# A nanobody against the Mammaliicoccus topology modulation protein

A phenylalanine on the last helix of the Mammaliicoccus topology modulation protein was the only aromatic residue in this site. Leucines and isoleucines lay around it, with charged residues and both chain ends nearby. The structures and binding effects described here are model predictions, and experiments might show otherwise.

Target: MKQRIMVIGCPGSGKSTLSNKLHNNLGIPLYHLDEIKWQNSNKTIDSETFEEILKNIIQLDEWIIDGNYNSTLELRMKKADIVIWLNYSRAICIFRVFKRFLQSFYRKSEGGNPKRVSWSFIKFVWNFKDNHDKRLLDLKDKYSNQNEWIILKSKYDTKLFCDKLQES

Starting nanobody: QVQLQESGGGLVQAGGSLRLSCAASGSNRIVLKIGWYRQAPGKLRELVAAIKSSKTAKYADSVKGRFTISRDNAKNTVYLQMNSLKAEDTAVYYCNAHGVGFRITSDYWGQGTQVTVSS

Predicted structure:
């Protein structure tokens, strides 16, 4: 059976964890967009090469692709059979971004001022989720007759879904 | 919803062969396993063969060595090659897919295809 699966969601939502569970349970090749974009630790490929690699992967009969990378979202969605969206609340997404920022700050001894978190950064994160969700809903409406959407709105929903994967 | 359509059933003499096909269509769910069950009149439905998404196949003891399950992902089709058919293989054969969604697991069934083995 053709099973072409997108995994998308806000940063820190656990996309990679879910994607690994899908890979382990289904035996379907897993592709992380960040690993494709970053050939090595500090080297990125250009956008044309990135799209060419992606176009070859999405023509396969089976794949799991995790990552947002909004400029290629529709390219993947045209081929996907299933879209899994980790759509946690805005508060949770902001909390996770803020928590990661604090963990980065806590681990580094900086001689400078740690007040890099500004109202404009918080406003950017807030507006990003609105714009991202709106774009995803528009694409969902456009492609709803050809892909199945699984929208996971909490860690609890994600756990329930993962448990069902293992019940075979 | 996954829709399953069986084909390839019919009448065959003992020792003969048939190939069943199960074409999957409709809405896409994550399918963990797809396979074949059979039910003879007055008997319970029993597993014949199944193939997981990971391509591991499983067979009932009564059909091991005679039946082979395979899949063609490009055609969304699962096949059951039935060789060395016996009278006791006479049954309605059903395709089954075991899928998973958000909060539920679901089994999808075809309408069945008759296999009759004459002696």
């Amino acid at each position: 059976m053709k099973q072409r699966i997108m995994v998308i969601g806000c940063p820190g939502s656990g996309k990679s964890t879910l994607s690994n569970k899908l890979h382990n349970n289904l035996g379907i090749p897993l592709y992380h967009l960040d690993e494709i974009k970053w050939q090595n630790s500090n080297k990125t490929i250009d956008s044309e090469t990135f799209e060419e690699i992606l176009k070859n992967i999405i023509q396969l009969d089976e794949w799991i692709i995790d990552g947002n990378y909004n400029s290629t979202l529709e390219l993947r969605m045209k081929k996907a059979d299933i879209v899994i969206w980790l759509n946690y609340s805005r508060a949770i997404c902001i909390f996770r971004v803020f928590k990661r920022f604090l963990q980065s700050f806590y681990r580094k001894s900086e001689g400078g001022n740690p007040k890099r978190v500004s109202w404009s950064f918080i406003k950017f994160v807030w507006n990003f989720k609105d714009n991202h969700d709106k774009r995803l809903l528009d694409l969902k409406d456009k492609y709803s007759n050809q892909n199945e959407w699984i929208i996971l709105k909490s860690k609890y929903d994600t756990k329930l879904f993962c448990d069902k994967l293992q019940e075979s | 919803q996954v829709q399953l359509q069986e084909s390839g059933g019919g009448l065959v003499q003992a020792g003969g062969s048939l190939r069943l096909s199960c074409a999957a269509s409709g809405s896409n769910r994550i399918v963990l396993k797809i396979g074949w069950y059979r039910q003879a009149p007055g008997k319970l439905r029993e597993l014949v063969a199944a193939i997981k998404s990971s391509k591991t196949a499983k067979y009932a003891d009564s059909v091991k060595g005679r039946f082979t399950i395979s899949r063609d992902n490009a055609k969304n089709t699962v096949y059951l090659q039935m060789n060395s058919l016996k009278a006791e293989d006479t049954a309605v054969y059903y395709c089954n897919a075991h899928g998973v969604g958000f909060r539920i697991t679901s089994d999808y069934w075809g309408q069945g295809t008759q296999v009759t083995v004459s002696s």

Numbering runs sequentially along each chain, rather than by an antibody scheme.

At the start, the binder's I30, in CDR1, lay against target F161, I5, L26 and I82. CDR2 met target Q3 and L26, CDR3 ran along the last helix, and the framework held target M1, K2 and E62.

## CDR1 and the target's chain ends

The first mutant, N28P, R29T and V31I in CDR1, was expected to strengthen the complex, and became the running best. P28 packed against target D81 as the asparagine had, I31 kept the backbone hydrogen bond to target Q3, and position 29 remained peripheral. Binder I30 even lost target I5, so the contacts do not explain the gain. Proline may have stiffened the loop usefully.

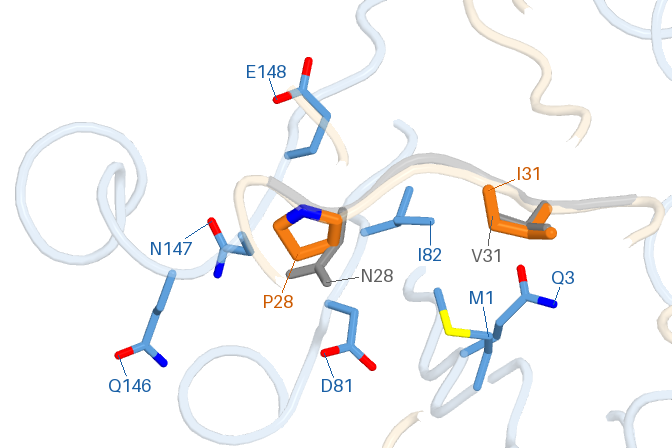
N28P and V31I near target Q3 and D81, with old side chains gray, new ones orange and target residues blue. In every panel, a dashed line is a polar contact in that particular model; some don't hold up in repeat predictions, and the text doesn't count them.

Following S27D, P28A and L32A, also in CDR1, the complex showed impaired predicted binding, and the changes were dropped. Position 27 had no steady contact either way, and A28 still met target D81. Alanine at 32, however, no longer reached target L165. Losing that hydrophobic contact, or the proline's rigidity, could account for the result.

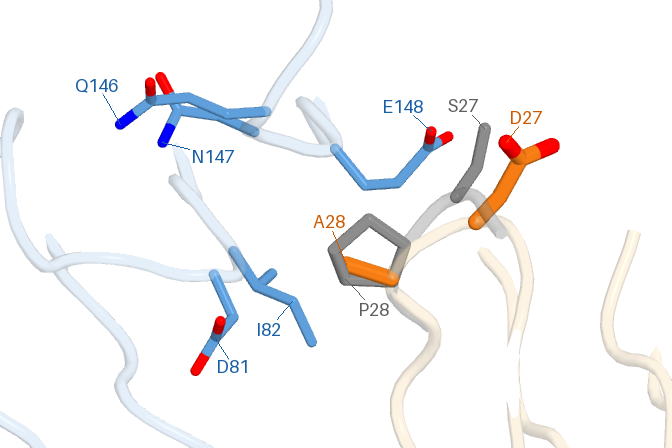
P28A and S27D, with target D81, Q146 and N147.

I31L and L32N, with K52S in CDR2, rendered the binder less potent in the model, and were not kept. L31 retained the bond to target Q3, while N32 traded packing on target L165 for hydrogen bonds to the backbone of L165 and E167. Position 52 stayed marginal, but binder S53 lost its bonds to target Q3 and L26. New contacts from binder S54 and V100 apparently did not compensate.

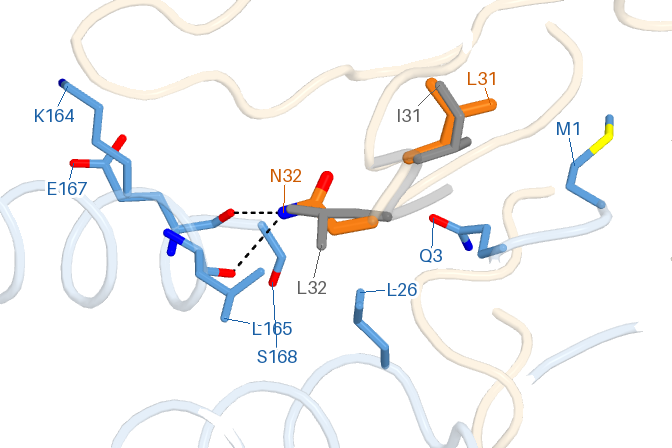
L32N and I31L, with target Q3, L165 and E167.

## The last helix and the neighboring strands

Predicted binding after S53N in CDR2 and V100L and R103T in CDR3 was better than that of the running best, which this mutant replaced. Valine at 100 had packed only on target K164, whereas the longer leucine also reached F161 and L165. T103 gave up a salt bridge to target D157 and rested on L160. CDR2 lost its hydrogen bonds to target Q3 and L26, and binder L32 slipped off L165. Covering more of the helix's hydrophobic face probably outweighed these losses, since exposed polar bonds compete with water.

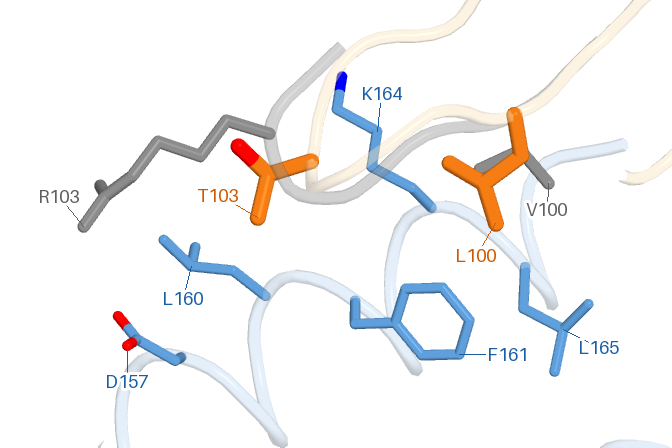
V100L and R103T, with target D157, L160, F161, K164 and L165.

The combination I30M, I34R, L100F and G101T was expected to weaken the complex greatly, and was discarded. I30 and L100 had both packed on target F161, I34 had touched target M1, and G101 had made little contact. The mutant could not be placed reliably, so any cause is conjecture, but it reshaped both partners of F161 and put a charge at a normally inward-facing position.

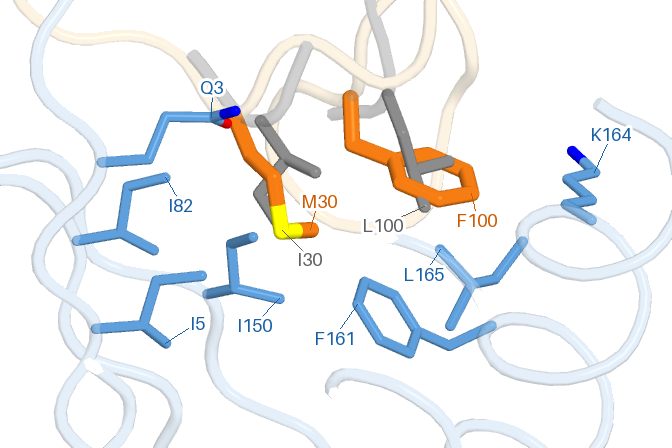
I30M and L100F, with target I82, F161 and L165.

Following T29V, I30L, K33R and F102T, the complex showed improved predicted binding, and this became the running best. Leucine at 30 kept target I82 and F161 but exchanged L26 for I5 and I150, both on strands. Binder P28 added target Q146 and N147, and binder I31 added M1. V29 and R33 only grazed the target, and T102 gave up the phenylalanine's packing on target L152 and D157. Leucine, branching farther from the backbone than isoleucine, may have seated CDR1 better, though it was never tested alone.

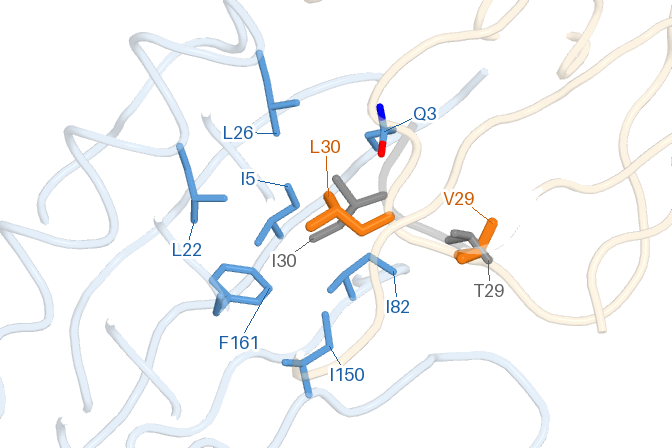
I30L and T29V, with target I5, L26, I82, I150 and F161.

V29T, G101S and I104T rendered the binder neither more nor less potent in the model, so the running best stood. Positions 29 and 101 only brushed the target before and after, and 104 stayed clear. Binder N53 gained target G27, while P28 lost N147 and I31 lost M1. These fringe positions seemed to tolerate small polar side chains.

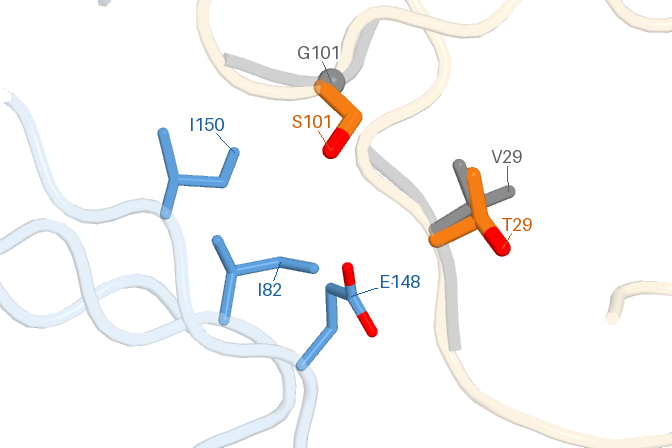
V29T and G101S, with target I82, E148 and I150.

Predicted binding after P28L, L100M, G101I and T103F was far worse than that of the running best, which stayed. M100 kept the leucine's partners, I101 made little contact, and F103 spread over target L152, D157, L160 and F161. But L28 held only target N147, binder L30 lost I150 and F161, and binder K52 lost its packing on S168. A bulkier CDR3 may have gained surface at the expense of CDR1's fit.

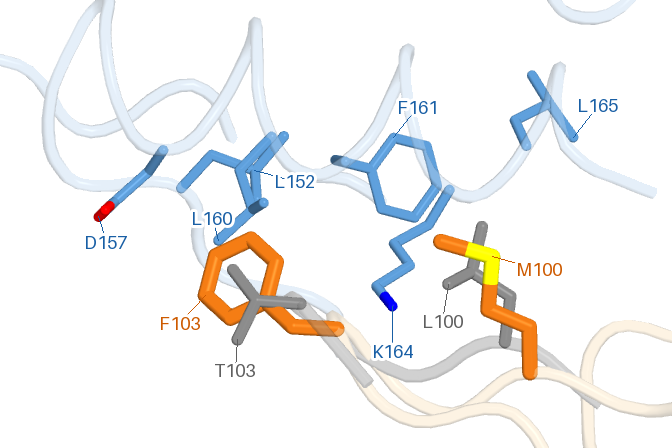
T103F and L100M, with target L152, D157, L160 and F161.

## CDR1 between the loops and the hydrophobic patch

P28L, I31T and S54Q were expected to weaken the complex markedly, and were set aside. L28 kept target D81 but lost Q146 and N147. T31 preserved the backbone bond to target Q3 but lost M1, as did framework N76, while N73 lost its packing on E62. Q54 found no steady partner. The grip around the target's N-terminus appeared to loosen.

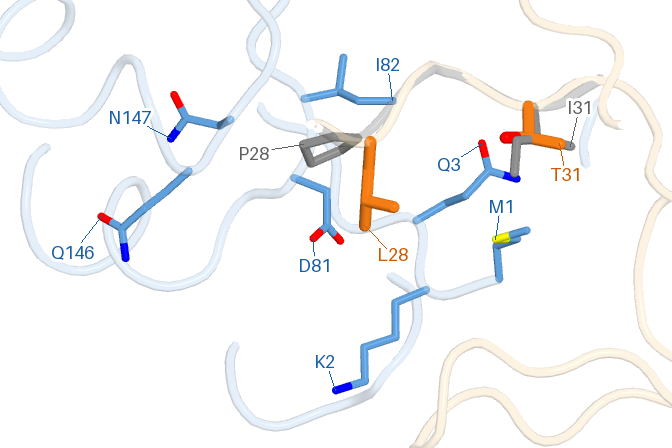
P28L and I31T, with target M1, Q3, D81, Q146 and N147.

Following L30I, L32Q and T102I, the complex showed severely impaired predicted binding, and the running best remained. Isoleucine at 30 returned to target L26 and gave up I5 and I150, while binder P28 and I31 lost the contacts that had arrived with L30. Q32 replaced packing with hydrogen bonds to target N25, S168 and the L165 backbone, and I102 picked up I150. This supported leucine at 30, although a polar residue at 32 may share the blame.

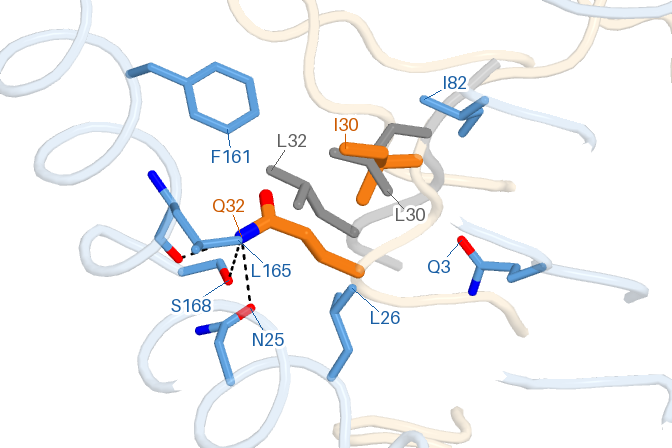
L30I and L32Q, with target N25, L26, F161, L165 and S168.

I31F, I34M and G101S rendered the binder far less potent in the model, and were rejected. No dependable arrangement of the complex emerged. Both isoleucines had packed on target M1, and G101S had been tolerated earlier, so suspicion falls on the bulky ring at 31 or the flexible methionine at 34.

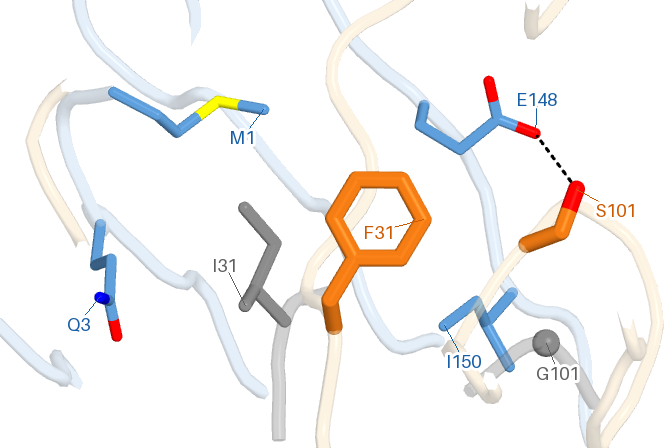
I31F and G101S, with target M1, Q3, E148 and I150.

## CDR2 and the flanks of the last helix

Predicted binding after L32G, S54T and T105N was much poorer than that of the running best, and the changes were abandoned. L32 had rested on target L165 and T105 on K164, while S54 only skimmed L26 and G27. The mutant's position was too uncertain to assign contacts, but glycine offers no side chain for packing and probably loosened CDR1.

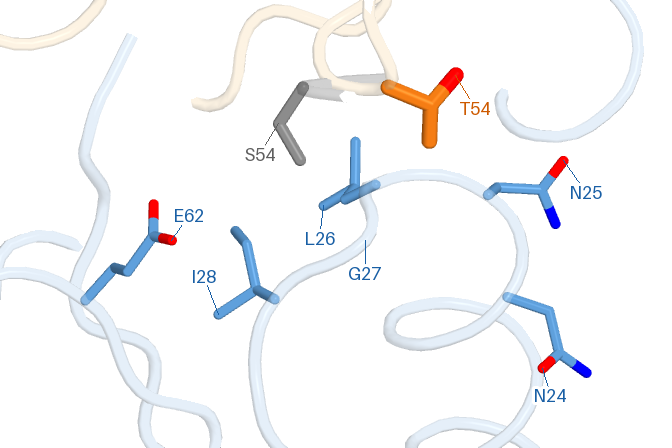
S54T, with target N25, L26 and G27.

L30Q, L32R and N53G were expected to weaken the complex sharply, and were not carried forward. The leucines had covered hydrophobic target residues, including F161 and L165, and N53 had leaned on target L26. Again there was no trustworthy placement. Burying an amide and a charge against such surfaces would probably cost hydration with little in return.

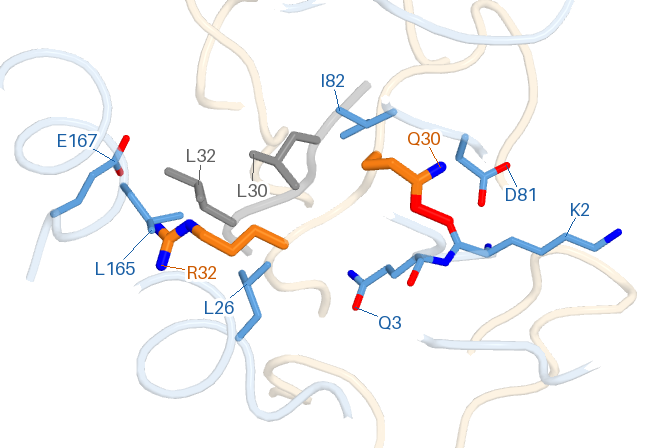
L30Q and L32R, with target L26, I82 and L165.

Following V29T, N53Y and S54Y, the complex showed impaired predicted binding, leaving the running best in place. T29 stayed peripheral. Y54 packed on target G27 and E62 and hydrogen-bonded to E62, but Y53 lost the asparagine's packing on L26. CDR1's losses at target N147 and M1 had also accompanied V29T earlier without penalty, so the tyrosines are the likelier cause.

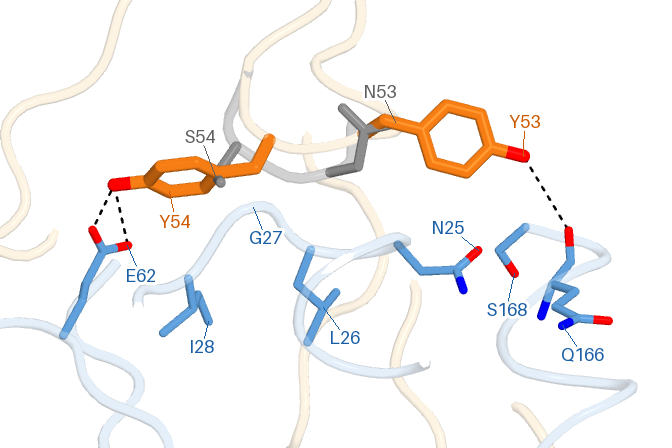
N53Y and S54Y, with target N25, L26, G27 and E62.

## Around target F161

P28L, L30S, L32V and L100I rendered the binder much less potent in the model, and were discarded. The complex could not be modelled with confidence. Serine is probably too small and polar for the space L30 had filled, and the β-branched residues at 32 and 100 may have reached target L165 less well than leucine.

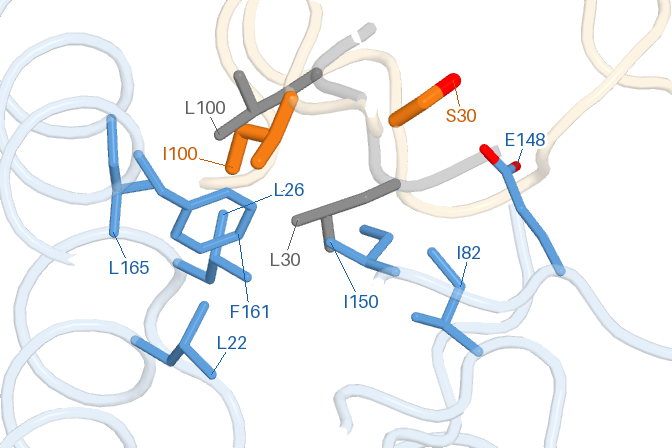
L30S and L100I, with target I82, I150, F161 and L165.

Predicted binding after P28L, L30W and K52N was far worse than that of the running best, and this mutant was also dropped. K52 had packed on target S168 and bonded to its backbone, while P28 and L30 had seated CDR1. With no reliable structure, one can only infer that tryptophan overfilled the space beside target F161, perhaps compounded by losing the proline.

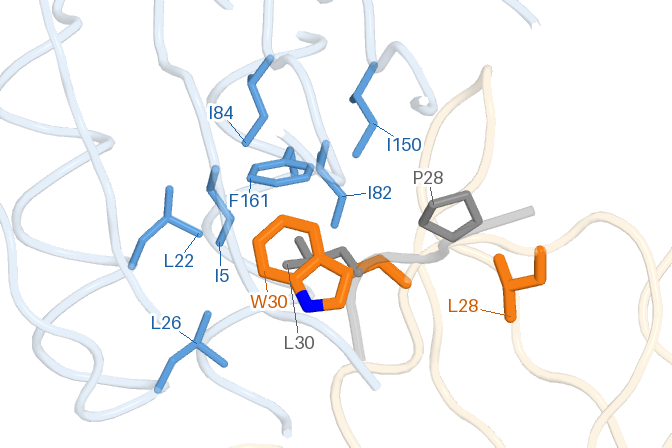
L30W and P28L, with target I5, I82, I150 and F161.

## What the target wants

The best design overall carried N28P, R29V, I30L, V31I, K33R, S53N, V100L, F102T and R103T. Its interface was modelled confidently, and its predicted binding was far better than at the start.

Final nanobody: QVQLQESGGGLVQAGGSLRLSCAASGSPVLILRIGWYRQAPGKLRELVAAIKNSKTAKYADSVKGRFTISRDNAKNTVYLQMNSLKAEDTAVYYCNAHGLGTTITSDYWGQGTQVTVSS

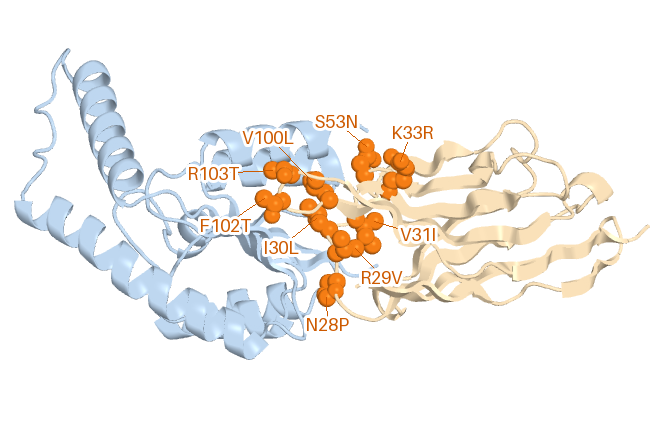
The whole final complex, with the target pale blue, the binder pale orange and side chains that differ from the start as orange spheres.

Every mutant combined changes, so individual preferences remain inferences. The predictions favor three binder leucines around the last helix: L30 against target I5, I82, I150 and F161, L100 across F161, K164 and L165, and L32 on L165. They also favor proline at 28 against target D81, Q146 and N147, and isoleucines at 31 and 34 beside target M1. Framework R71, N73 and N76 held target E62 and the N-terminus, but were never varied.

At the edges, the predictions favor modest side chains, such as asparagine at 53 and threonine at 102, 103 and 105, and the salt bridge to target D157 appeared dispensable. They argue against polar or shortened residues at 30 and 32, leucine at 28, and new aromatics in the loops, even where these add hydrogen bonds or packing of their own.